Side-chain swaps in an antibody Fv against nuclear protein SET

The starting design is an antibody Fv: VH: QVQLVQSGAEVRKPGASTKVSCKASGYTFTFYSMHWVRQAPGQGLEWMGIIDPNVGFTTYAQKLQGRVTMTRDTSTSTVYMELSSLRSEDTAVYYCARQLRRRGNFFYRLGYWGQGTLVTVSS VL: QSVLTQPSSVSGTPGQRVTISCSGSSSIIGRYDVNWYQQLPGTAPKLLIYGDNKRPSGVPDRFSGSKSGTSASLAISGLQSEDEADYYCAAWGEKPNTLVFGGGTKLTVL

Its target is bacterial nuclear protein SET: MNHESIEIKASSHGLGVFAKKIFVKNEQILHYAGAVISSGSAQEVDEADHCLQIGPNIFLGPSGEADDYLNHSCEPNSAVIINGQNATLIALRKIIPDEEIVNDYSLTVDEAGWTMRCTCDSSKCRGTIKSFRELPKDWQAHYKAMGIVPKFILENTPPRSIP

This is the structural model for those sequences.
């Protein structure tokens, strides 16, 4: 929960995760602690609790830890790296103390028709964010070139259908 | 099913304090933030503040800062709102309300409401 | 005086379509999604519309929401006597962080 390197505190969007130290590029920030959930349907996951998608029908549920408070940005400073059923958050660049740690939710969503309104204030803000496969092609190419697109998305698996 | 059950009506004198409880059931208590909203007789809704029951973090409406305190007891799944230095204009129905969804930067969508607690401040 | 402006009252007859407006600043309603609450007499408010135009489970599809710029609207089609209630729009505001409610609109079904 409280950690020597990160803290949960107020952001303009409720609560967020903030750095308490310098993170350098590729440094691990946290490990996602939620229980593994297998699901044949995405619809109820989006409605009930936030879950991190880690495979075609595999999710990490809520943990009650700092990973539950990570907010979205269209200009992220961190990304989720998935290995098997484990997920870790890494820094994409230098992050300084008191900077909010944010990731791009679209990088880990493979669900047709999923959308979310964004107010991240980036000059590159997409306004309405969507599943990775539904992003503009230049955004997809950019993230693929950075090597941060999860394997289960790269394997061209069809997105989960909304019933 | 989500239920929010509030403590009973109160009558207080000016200058006293009141502490209203809101007991939650039907969901994981620490996973959702709780708001407090009040409504003076014949008037509209007024937001008082929010508590995250997992970490205990609070944000209060600016006009109430210094008079309001929100707390929680995770062992009983209960949030509390205490308002001090009561005035006649604090006479209102006080509601607790839970956010609709856990995440998505939409903590301010009030999906579930308690039944309300009338607090009357009278000399 | 609310940052979100609603008419104080509207009225209609059964079967008609009525609309309730909500206007505010670009920093509030233009930036954050609008939610609508219905309050039947003597009861707690109930979430009716969220995310500008989405209905929670159990809300009939004759209730709809929309937003354009700094103006939002709640529409009720096929008006019924049980729709007689107070209706509030709400949106998040920054500086300071606060949940802003409109002043409320009393809907009368004639």
């Amino acid at each position: 929960m409280n950690h020597e390197s990160i803290e949960i505190k107020a952001s303009s969007h409720g609560l967020g995760v903030f750095a308490k130290k310098i993170f350098v590029k590729n440094e691990q920030i946290l490990h996602y602690a939620g229980a593994v959930i297998s699901s044949g349907s995405a619809q109820e996951v989006d409605e009930a609790d936030h879950c991190l998608q880690i495979g075609p029908n595999i999710f990490l549920g809520p943990s009650g830890e700092a990973d539950d408070y990570l907010n979205h940005s269209c200009e992220p400073n961190s990304a989720v790296i998935i290995n098997g059923q484990n997920a870790t958050l890494i820094a994409l660049r230098k992050i300084i103390p008191d900077e909010e740690i944010v990731n791009d939710y679209s990088l880990t969503v493979d669900e047709a028709g999923w959308t979310m309104r964004c107010t991240c204030d980036s000059s590159k803000c997409r306004g309405t964010i969507k599943s990775f496969r539904e992003l503009p092609k230049d955004w997809q190419a950019h993230y693929k070139a950075m090597g941060i697109v999860p394997k289960f998305i790269l394997e061209n698996t069809p997105p989960r259908s909304i019933p | 099913q989500v239920q929010l059950v509030q403590s009973g009506a109160e009558v207080r004198k000016p200058g006293a304090s009141t502490k209203v409880s809101c007991k939650a059931s039907g969901y994981t208590f620490t996973f959702y933030s709780m708001h407090w909203v009040r409504q003076a007789p014949g008037q509209g809704l007024e937001w008082m503040g929010i508590i995250d029951p997992n970490v205990g973090f609070t944000t209060y409406a600016q006009k109430l800062q210094g008079r309001v305190t929100m707390t929680r007891d995770t062992s009983t799944s209960t949030v509390y709102m205490e308002l001090s230095s009561l005035r006649s204009e604090d006479t209102a129905v006080y509601y607790c309300a839970r956010q609709l969804r856990r995440r998505g930067n939409f903590f301010y969508r009030l999906g579930y409401w308690g039944q309300g607690t009338l607090v009357t401040v009278s000399s | 005086q609310s940052v979100l402006t609603q008419p104080s009252s509207v009225s209609g007859t059964p079967g008609q379509r009525v609309t309730i407006s909500c206007s505010g600043s670009s920093s509030i309603i233009g930036r954050y999604d609008v939610n609508w609450y219905q309050q039947l007499p003597g009861t707690a408010p109930k979430l009716l519309i969220y995310g500008d135009n989405k209905r929670p489970s159990g809300v009939p599809d004759r209730f709809s929401g929309s937003k354009s710029g700094t103006s939002a609207s709640l529409a009720i089609s096929g008006l019924q006597s049980e729709d007689e209630a107070d209706y509030y729009c709400a949106a998040w505001g920054e500086k300071p962080n606060t949940l802003v409610f409109g002043g409320g609109t009393k809907l009368t079904v004639l």

Binder residues carry H: or L: for heavy or light chain, and target residues have no prefix. Numbering is sequential along each chain. All structures and binding changes come from a computational model assessing predicted interfaces, not from measurement.

Initially, H:Phe31 in CDR-H1 lies against Pro62 and Gly64. In CDR-H2, H:Asp52 and H:Asn54 hydrogen-bond to Tyr69, while H:Phe57 covers Ala10 and Leu15. CDR-H3 reaches His13, His50, Asp68 and Met116, and L:Arg31 pairs with Asp121. Each mutant is built on and compared with the reference, the best design so far.

1. H:p.Val55Met comes out behind in the prediction. In CDR-H2, valine grazes Ile8, Leu15 and Tyr69, whereas methionine settles against Ile8. Elsewhere, H:Arg103 trades its His50 contact for a bond to the Asp49 backbone, and L:Glu94 leaves Ser12. A long, flexible side chain may fit this patch poorly.

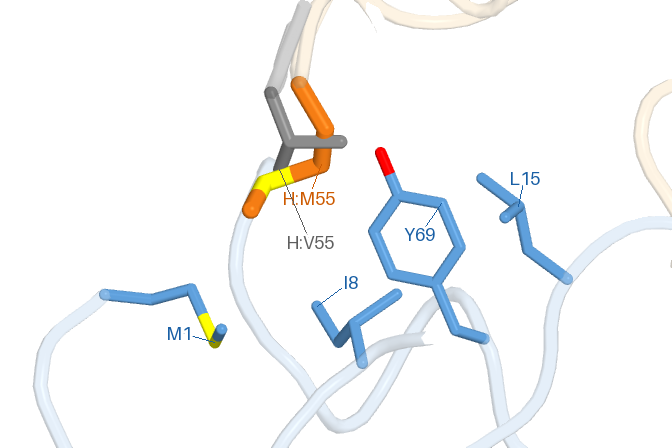
H:p.Val55Met is shown with the old side chain gray, the new one orange, and target residues Met1, Ile8, Leu15 and Tyr69 blue. In every panel, a dashed line is a polar contact in that particular model; the description keeps to bonds found in a majority of the models.

2. H:p.Arg102Gly is far superior by the score and becomes the reference. This CDR-H3 arginine lies against Pro62 and forms a salt bridge with Asp68; glycine merely brushes Asp49. However, H:Arg109 now pairs with Asp49, and L:Tyr32 bonds to His13. Giving up a salt bridge may pay here by letting the loop settle differently.

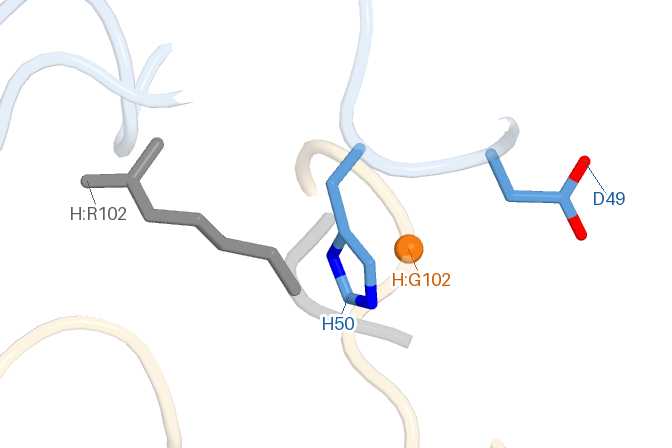
H:p.Arg102Gly appears near Asp49 and His50, with the old binder overlaid on the new pose.

3. H:p.Val55Leu with H:p.Arg101Gly is expected to enhance affinity, and both swaps are kept. Leucine makes firmer hydrophobic contact than valine, meeting Met1, Ile8 and Tyr69. Glycine gives up arginine's hydrogen bonds to His50 and Asp68, while the H:Phe31 backbone gains one to His50. Neither swap can be credited separately.

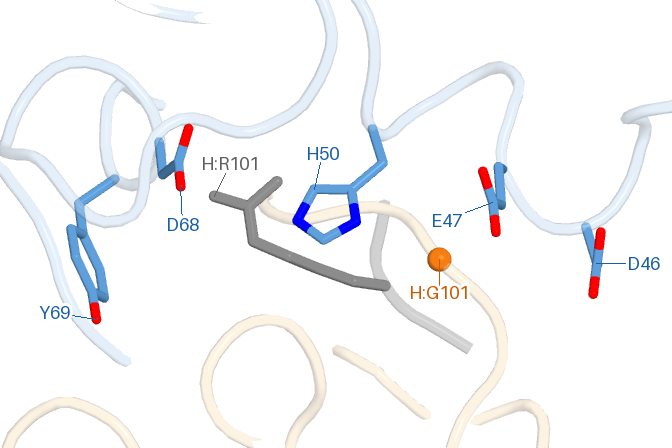
H:p.Arg101Gly is drawn with Asp46, Glu47, His50 and Asp68.

4. The calculation disfavors H:p.Leu55Lys with H:p.Gly102Leu. Lysine keeps Ile8 but loses Met1 and Tyr69. The new leucine reaches His50 and Pro62, yet the salt bridge from H:Arg109 to Asp49 disappears. Charge on a hydrophobic patch or bulk in the loop could be responsible.

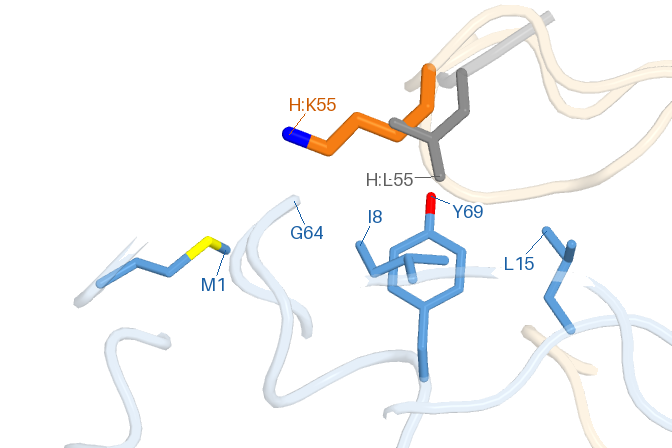
H:p.Leu55Lys is shown beside Met1, Ile8, Leu15 and Tyr69.

5. H:p.Gly101Asp falls far behind in the prediction. Glycine sits near Asp46, Glu47 and His50; aspartate retains only a faint His50 contact, and H:Tyr32 loses its bond to Glu47. A carboxylate plausibly suits this acidic neighborhood badly.

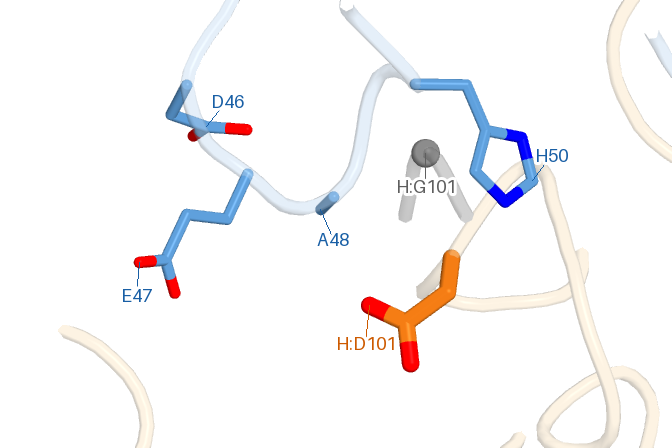
H:p.Gly101Asp appears with Asp46, Glu47, Ala48 and His50.

6. Together, H:p.Thr30Ile, H:p.Phe107Pro and L:p.Leu99Gly come out ahead in the prediction and are carried forward. None of the old residues holds a steady target contact, and of the new ones only proline skims Met116 and Arg117. The pose shifts: H:Arg98 pairs with Asp46, and H:Arg103 leaves Asp68 and bonds backbone to backbone with Asp49. The benefit seems indirect, perhaps through loop shape, and cannot be assigned to one swap.

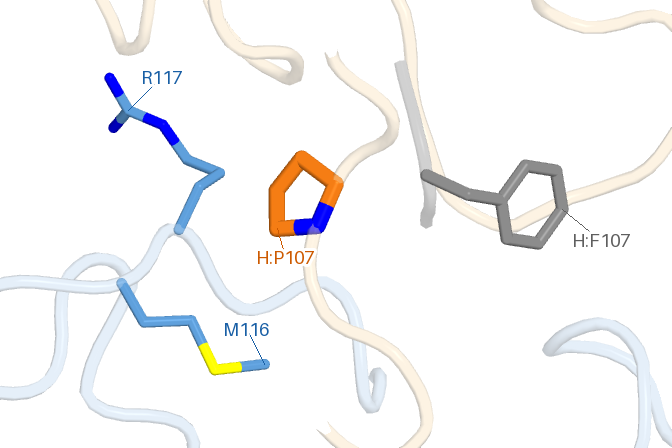
H:p.Phe107Pro is shown near Met116 and Arg117, with the old binder overlaid on the new pose.

7. H:p.Asn54His with L:p.Glu94Gln is inferior by the score. Histidine preserves asparagine's bond to the Gly64 backbone but leans on Tyr69 instead of hydrogen-bonding to it. Neither residue at L:94, in CDR-L3, steadily touches the target. The lost Tyr69 bond may matter, although H:Arg103 also loses its bond to Asp49.

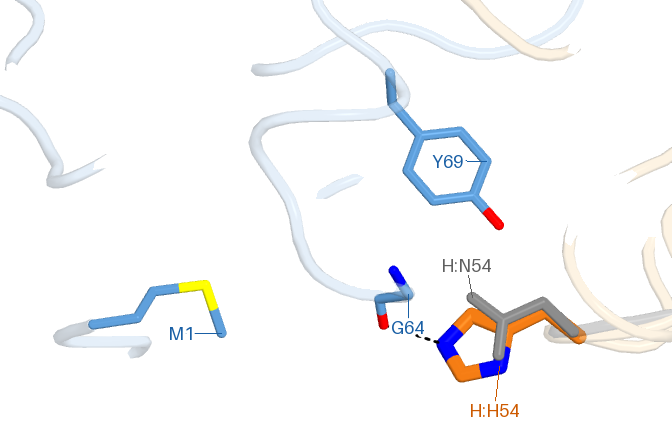
H:p.Asn54His is drawn with Met1, Gly64 and Tyr69.

8. H:p.Gly101Tyr is expected to reduce affinity. The ring presses against Asp49 and His50, which glycine only brushes, but the pose moves and H:Arg103 loses its hold on His50 and its salt bridge to Asp67. Added local contact apparently comes at a neighbor's expense.

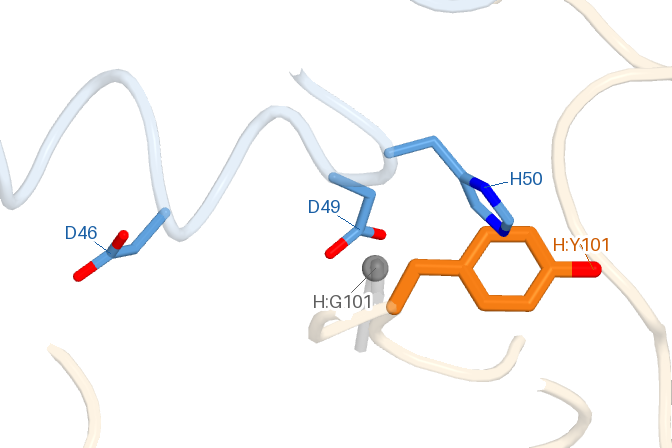
H:p.Gly101Tyr appears beside Asp46, Asp49 and His50.

9. H:p.Gly101Thr with H:p.Gly102Phe is strongly disfavored by the calculation. Threonine adds little, while phenylalanine replaces glycine's backbone bond to His50 with packing against His50, Pro62 and Asp68. In the shifted pose, the links from H:Arg98 to Asp46 and H:Arg103 to Asp49 break, suggesting that this stretch accommodates side chains poorly.

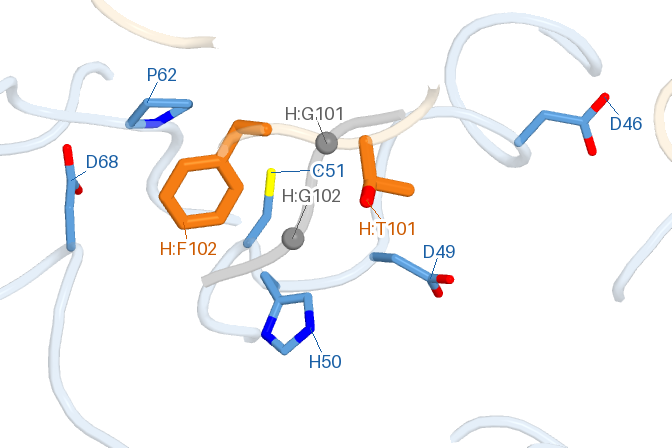
H:p.Gly102Phe and H:p.Gly101Thr are shown near Asp49, His50, Pro62 and Asp68, with the old binder overlaid on the new pose.

10. H:p.Phe31Pro comes out far behind in the prediction. Proline still covers Pro62, Ser63 and Gly64, but the backbone bond to His50 vanishes, and H:Arg98 switches from Asp46 to Glu47. Proline restricts the backbone and lacks an amide hydrogen, and either feature could cost the His50 bond.

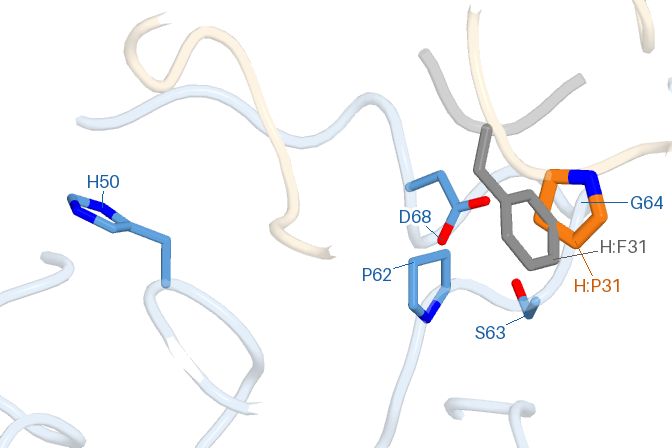
H:p.Phe31Pro is drawn with His50, Pro62, Ser63 and Gly64.

11. The mutant combining H:p.Phe31Thr, H:p.Asn105Ile and L:p.Glu94Asp is far inferior by the score. Threonine touches His50 and Pro62 but lacks the backbone bond. In CDR-H3, isoleucine abandons asparagine's hydrogen bonds with Asn71 and His72 and rests on Met116. L:94 still makes no steady contact. The pose also shifts, so the cause may be shared.

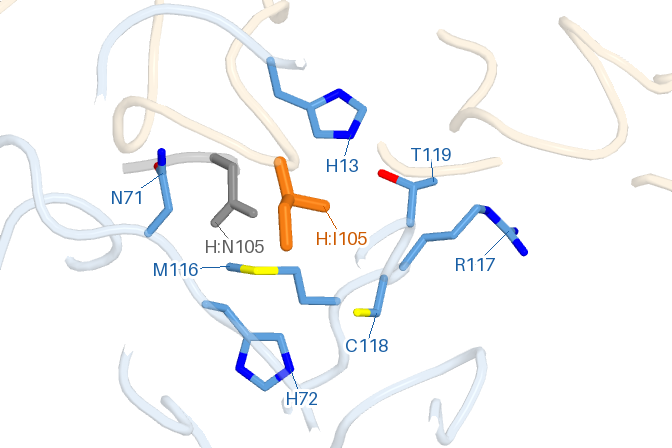
H:p.Asn105Ile appears with His13, Asn71, His72 and Met116.

12. H:p.Gly101Asp with L:p.Pro96Asp is expected to reduce affinity. H:Asp101 only grazes His50, and L:Asp96 loses proline's light contact with Ser12 and Gly14. The pose changes, breaking the H:Arg98 salt bridge and the H:Arg103 bonds to Asp49 and His50. Repulsion from the acidic surface may contribute.

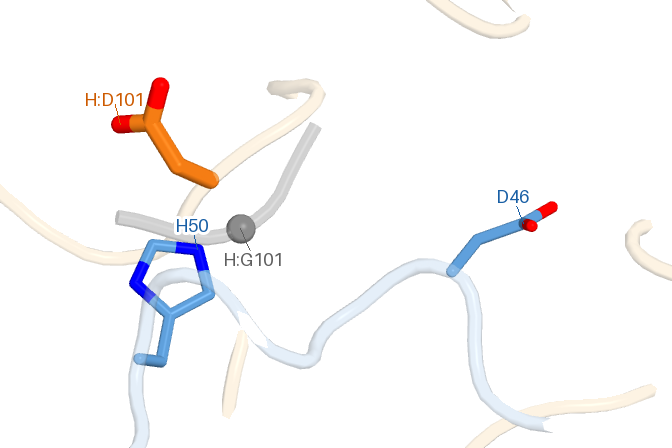
H:p.Gly101Asp is shown beside Asp46 and His50.

13. H:p.Gly101Asp alone, now on the current reference, is disfavored by the calculation. Where glycine carries no charge, aspartate brings a negative one close to Asp49. The same H:Arg98 and H:Arg103 bonds disappear, so those losses do not require the light-chain swap.

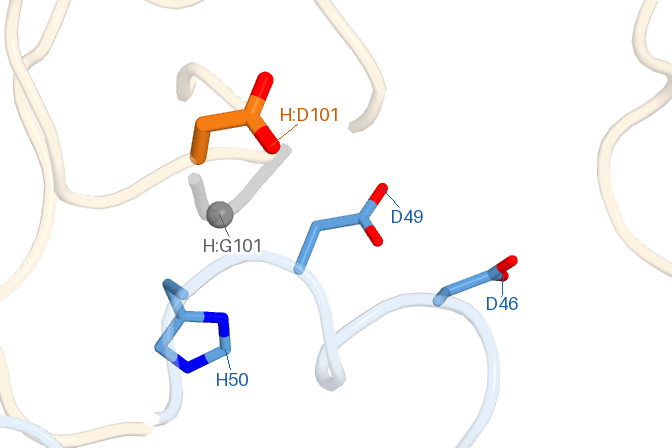
H:p.Gly101Asp is drawn with Asp46, Asp49 and His50.

14. The prediction puts H:p.Gly101Arg with H:p.Gly104Ala behind the reference. Despite its complementary charge, arginine only skims Asp46 and Asp49. At H:104, light contacts move from Asp68, Leu70 and Asn71 toward Asp49 and Met116, and H:Arg103 loses its Asp67 salt bridge. Glycine's small size or flexibility may matter at either position.

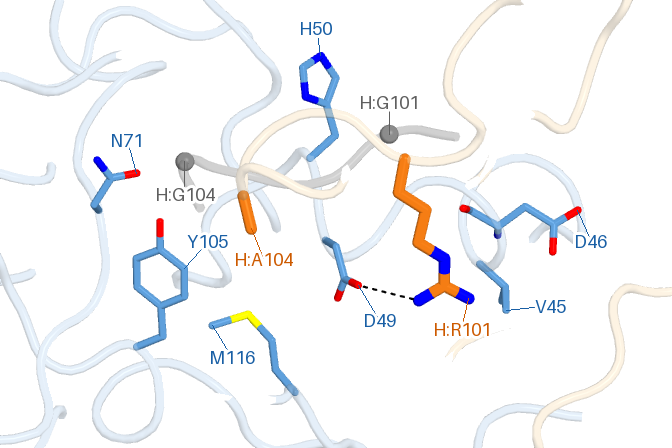
H:p.Gly104Ala and H:p.Gly101Arg appear near Asp46, Asp49, Tyr105 and Met116.

15. H:p.Leu55Asn is expected to reduce affinity greatly. Leucine's close fit against Met1, Ile8 and Tyr69 gives way to glancing contacts, and H:Arg103 loses bonds too. Because the two side chains are similar in size, the result points to hydrophobic character as important here.

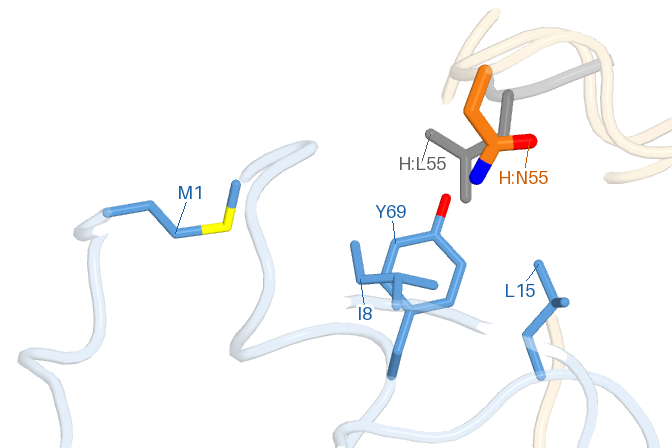
H:p.Leu55Asn is shown with Met1, Ile8, Leu15 and Tyr69.

16. H:p.Phe57Val, H:p.Gly101Thr and H:p.Phe106Gly together are far inferior by the score. Valine keeps Leu15 but loses Ala10, and threonine makes only faint contacts. Glycine at H:106 removes a ring that lies against Asp49, Tyr105, Trp114 and Met116, and the pose shifts. Lost aromatic packing is a plausible cause, though no swap is isolated.

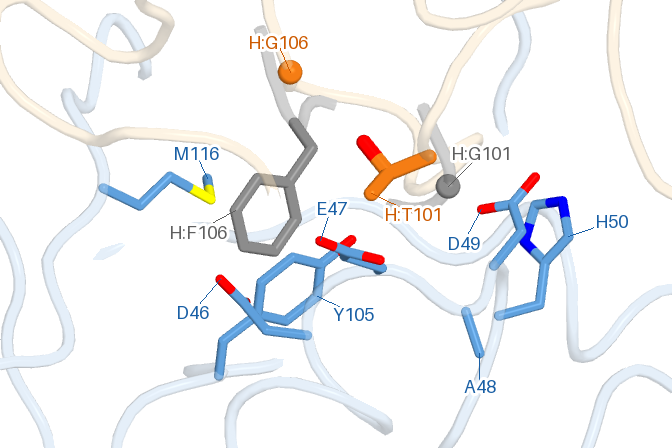
H:p.Phe106Gly and H:p.Gly101Thr are drawn with Asp46, Asp49, Tyr105 and Met116.

The best design overall is mutant 6, far ahead of the start in the prediction and with a confidently modelled interface. It carries H:p.Thr30Ile, H:p.Val55Leu, H:p.Arg101Gly, H:p.Arg102Gly, H:p.Phe107Pro and L:p.Leu99Gly.

Its sequence is: VH: QVQLVQSGAEVRKPGASTKVSCKASGYTFIFYSMHWVRQAPGQGLEWMGIIDPNLGFTTYAQKLQGRVTMTRDTSTSTVYMELSSLRSEDTAVYYCARQLGGRGNFPYRLGYWGQGTLVTVSS VL: QSVLTQPSSVSGTPGQRVTISCSGSSSIIGRYDVNWYQQLPGTAPKLLIYGDNKRPSGVPDRFSGSKSGTSASLAISGLQSEDEADYYCAAWGEKPNTGVFGGGTKLTVL

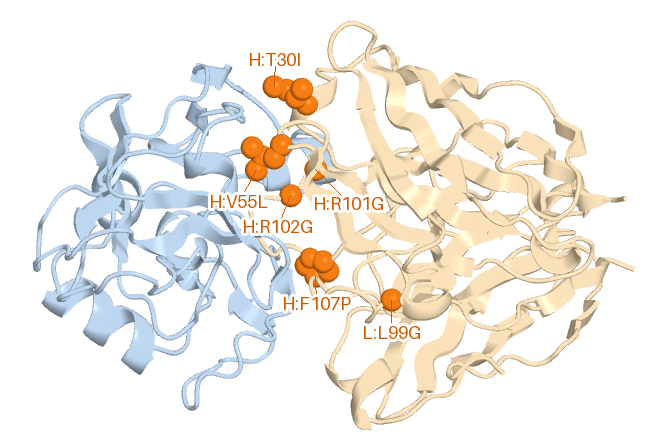
The final complex shows the target in pale blue, the binder in pale orange, and side chains that differ from the start as orange spheres.

Against this target, the predictions favor a CDR-H3 with glycines at H:101 and H:102 and arginines at H:98, H:103 and H:109, paired with Asp46, Asp67 and Asp49 respectively. They favor leucine at H:55 for the hydrophobic patch around Ile8, and phenylalanine over proline at H:31. With less certainty, since the swaps come in groups, they support aromatic rings at H:57 and H:106 and hydrogen-bonding asparagines at H:54 and H:105. The light chain adds salt bridges, untested by swaps, from L:Asp33 and L:Asp52 to Arg117 and from L:Arg31 to Asp121.

The predictions disfavor polar residues or methionine at H:55, acid or bulk at H:101, and large side chains at H:102. They also warn against buying a new local contact at the cost of the bonds around H:Arg103.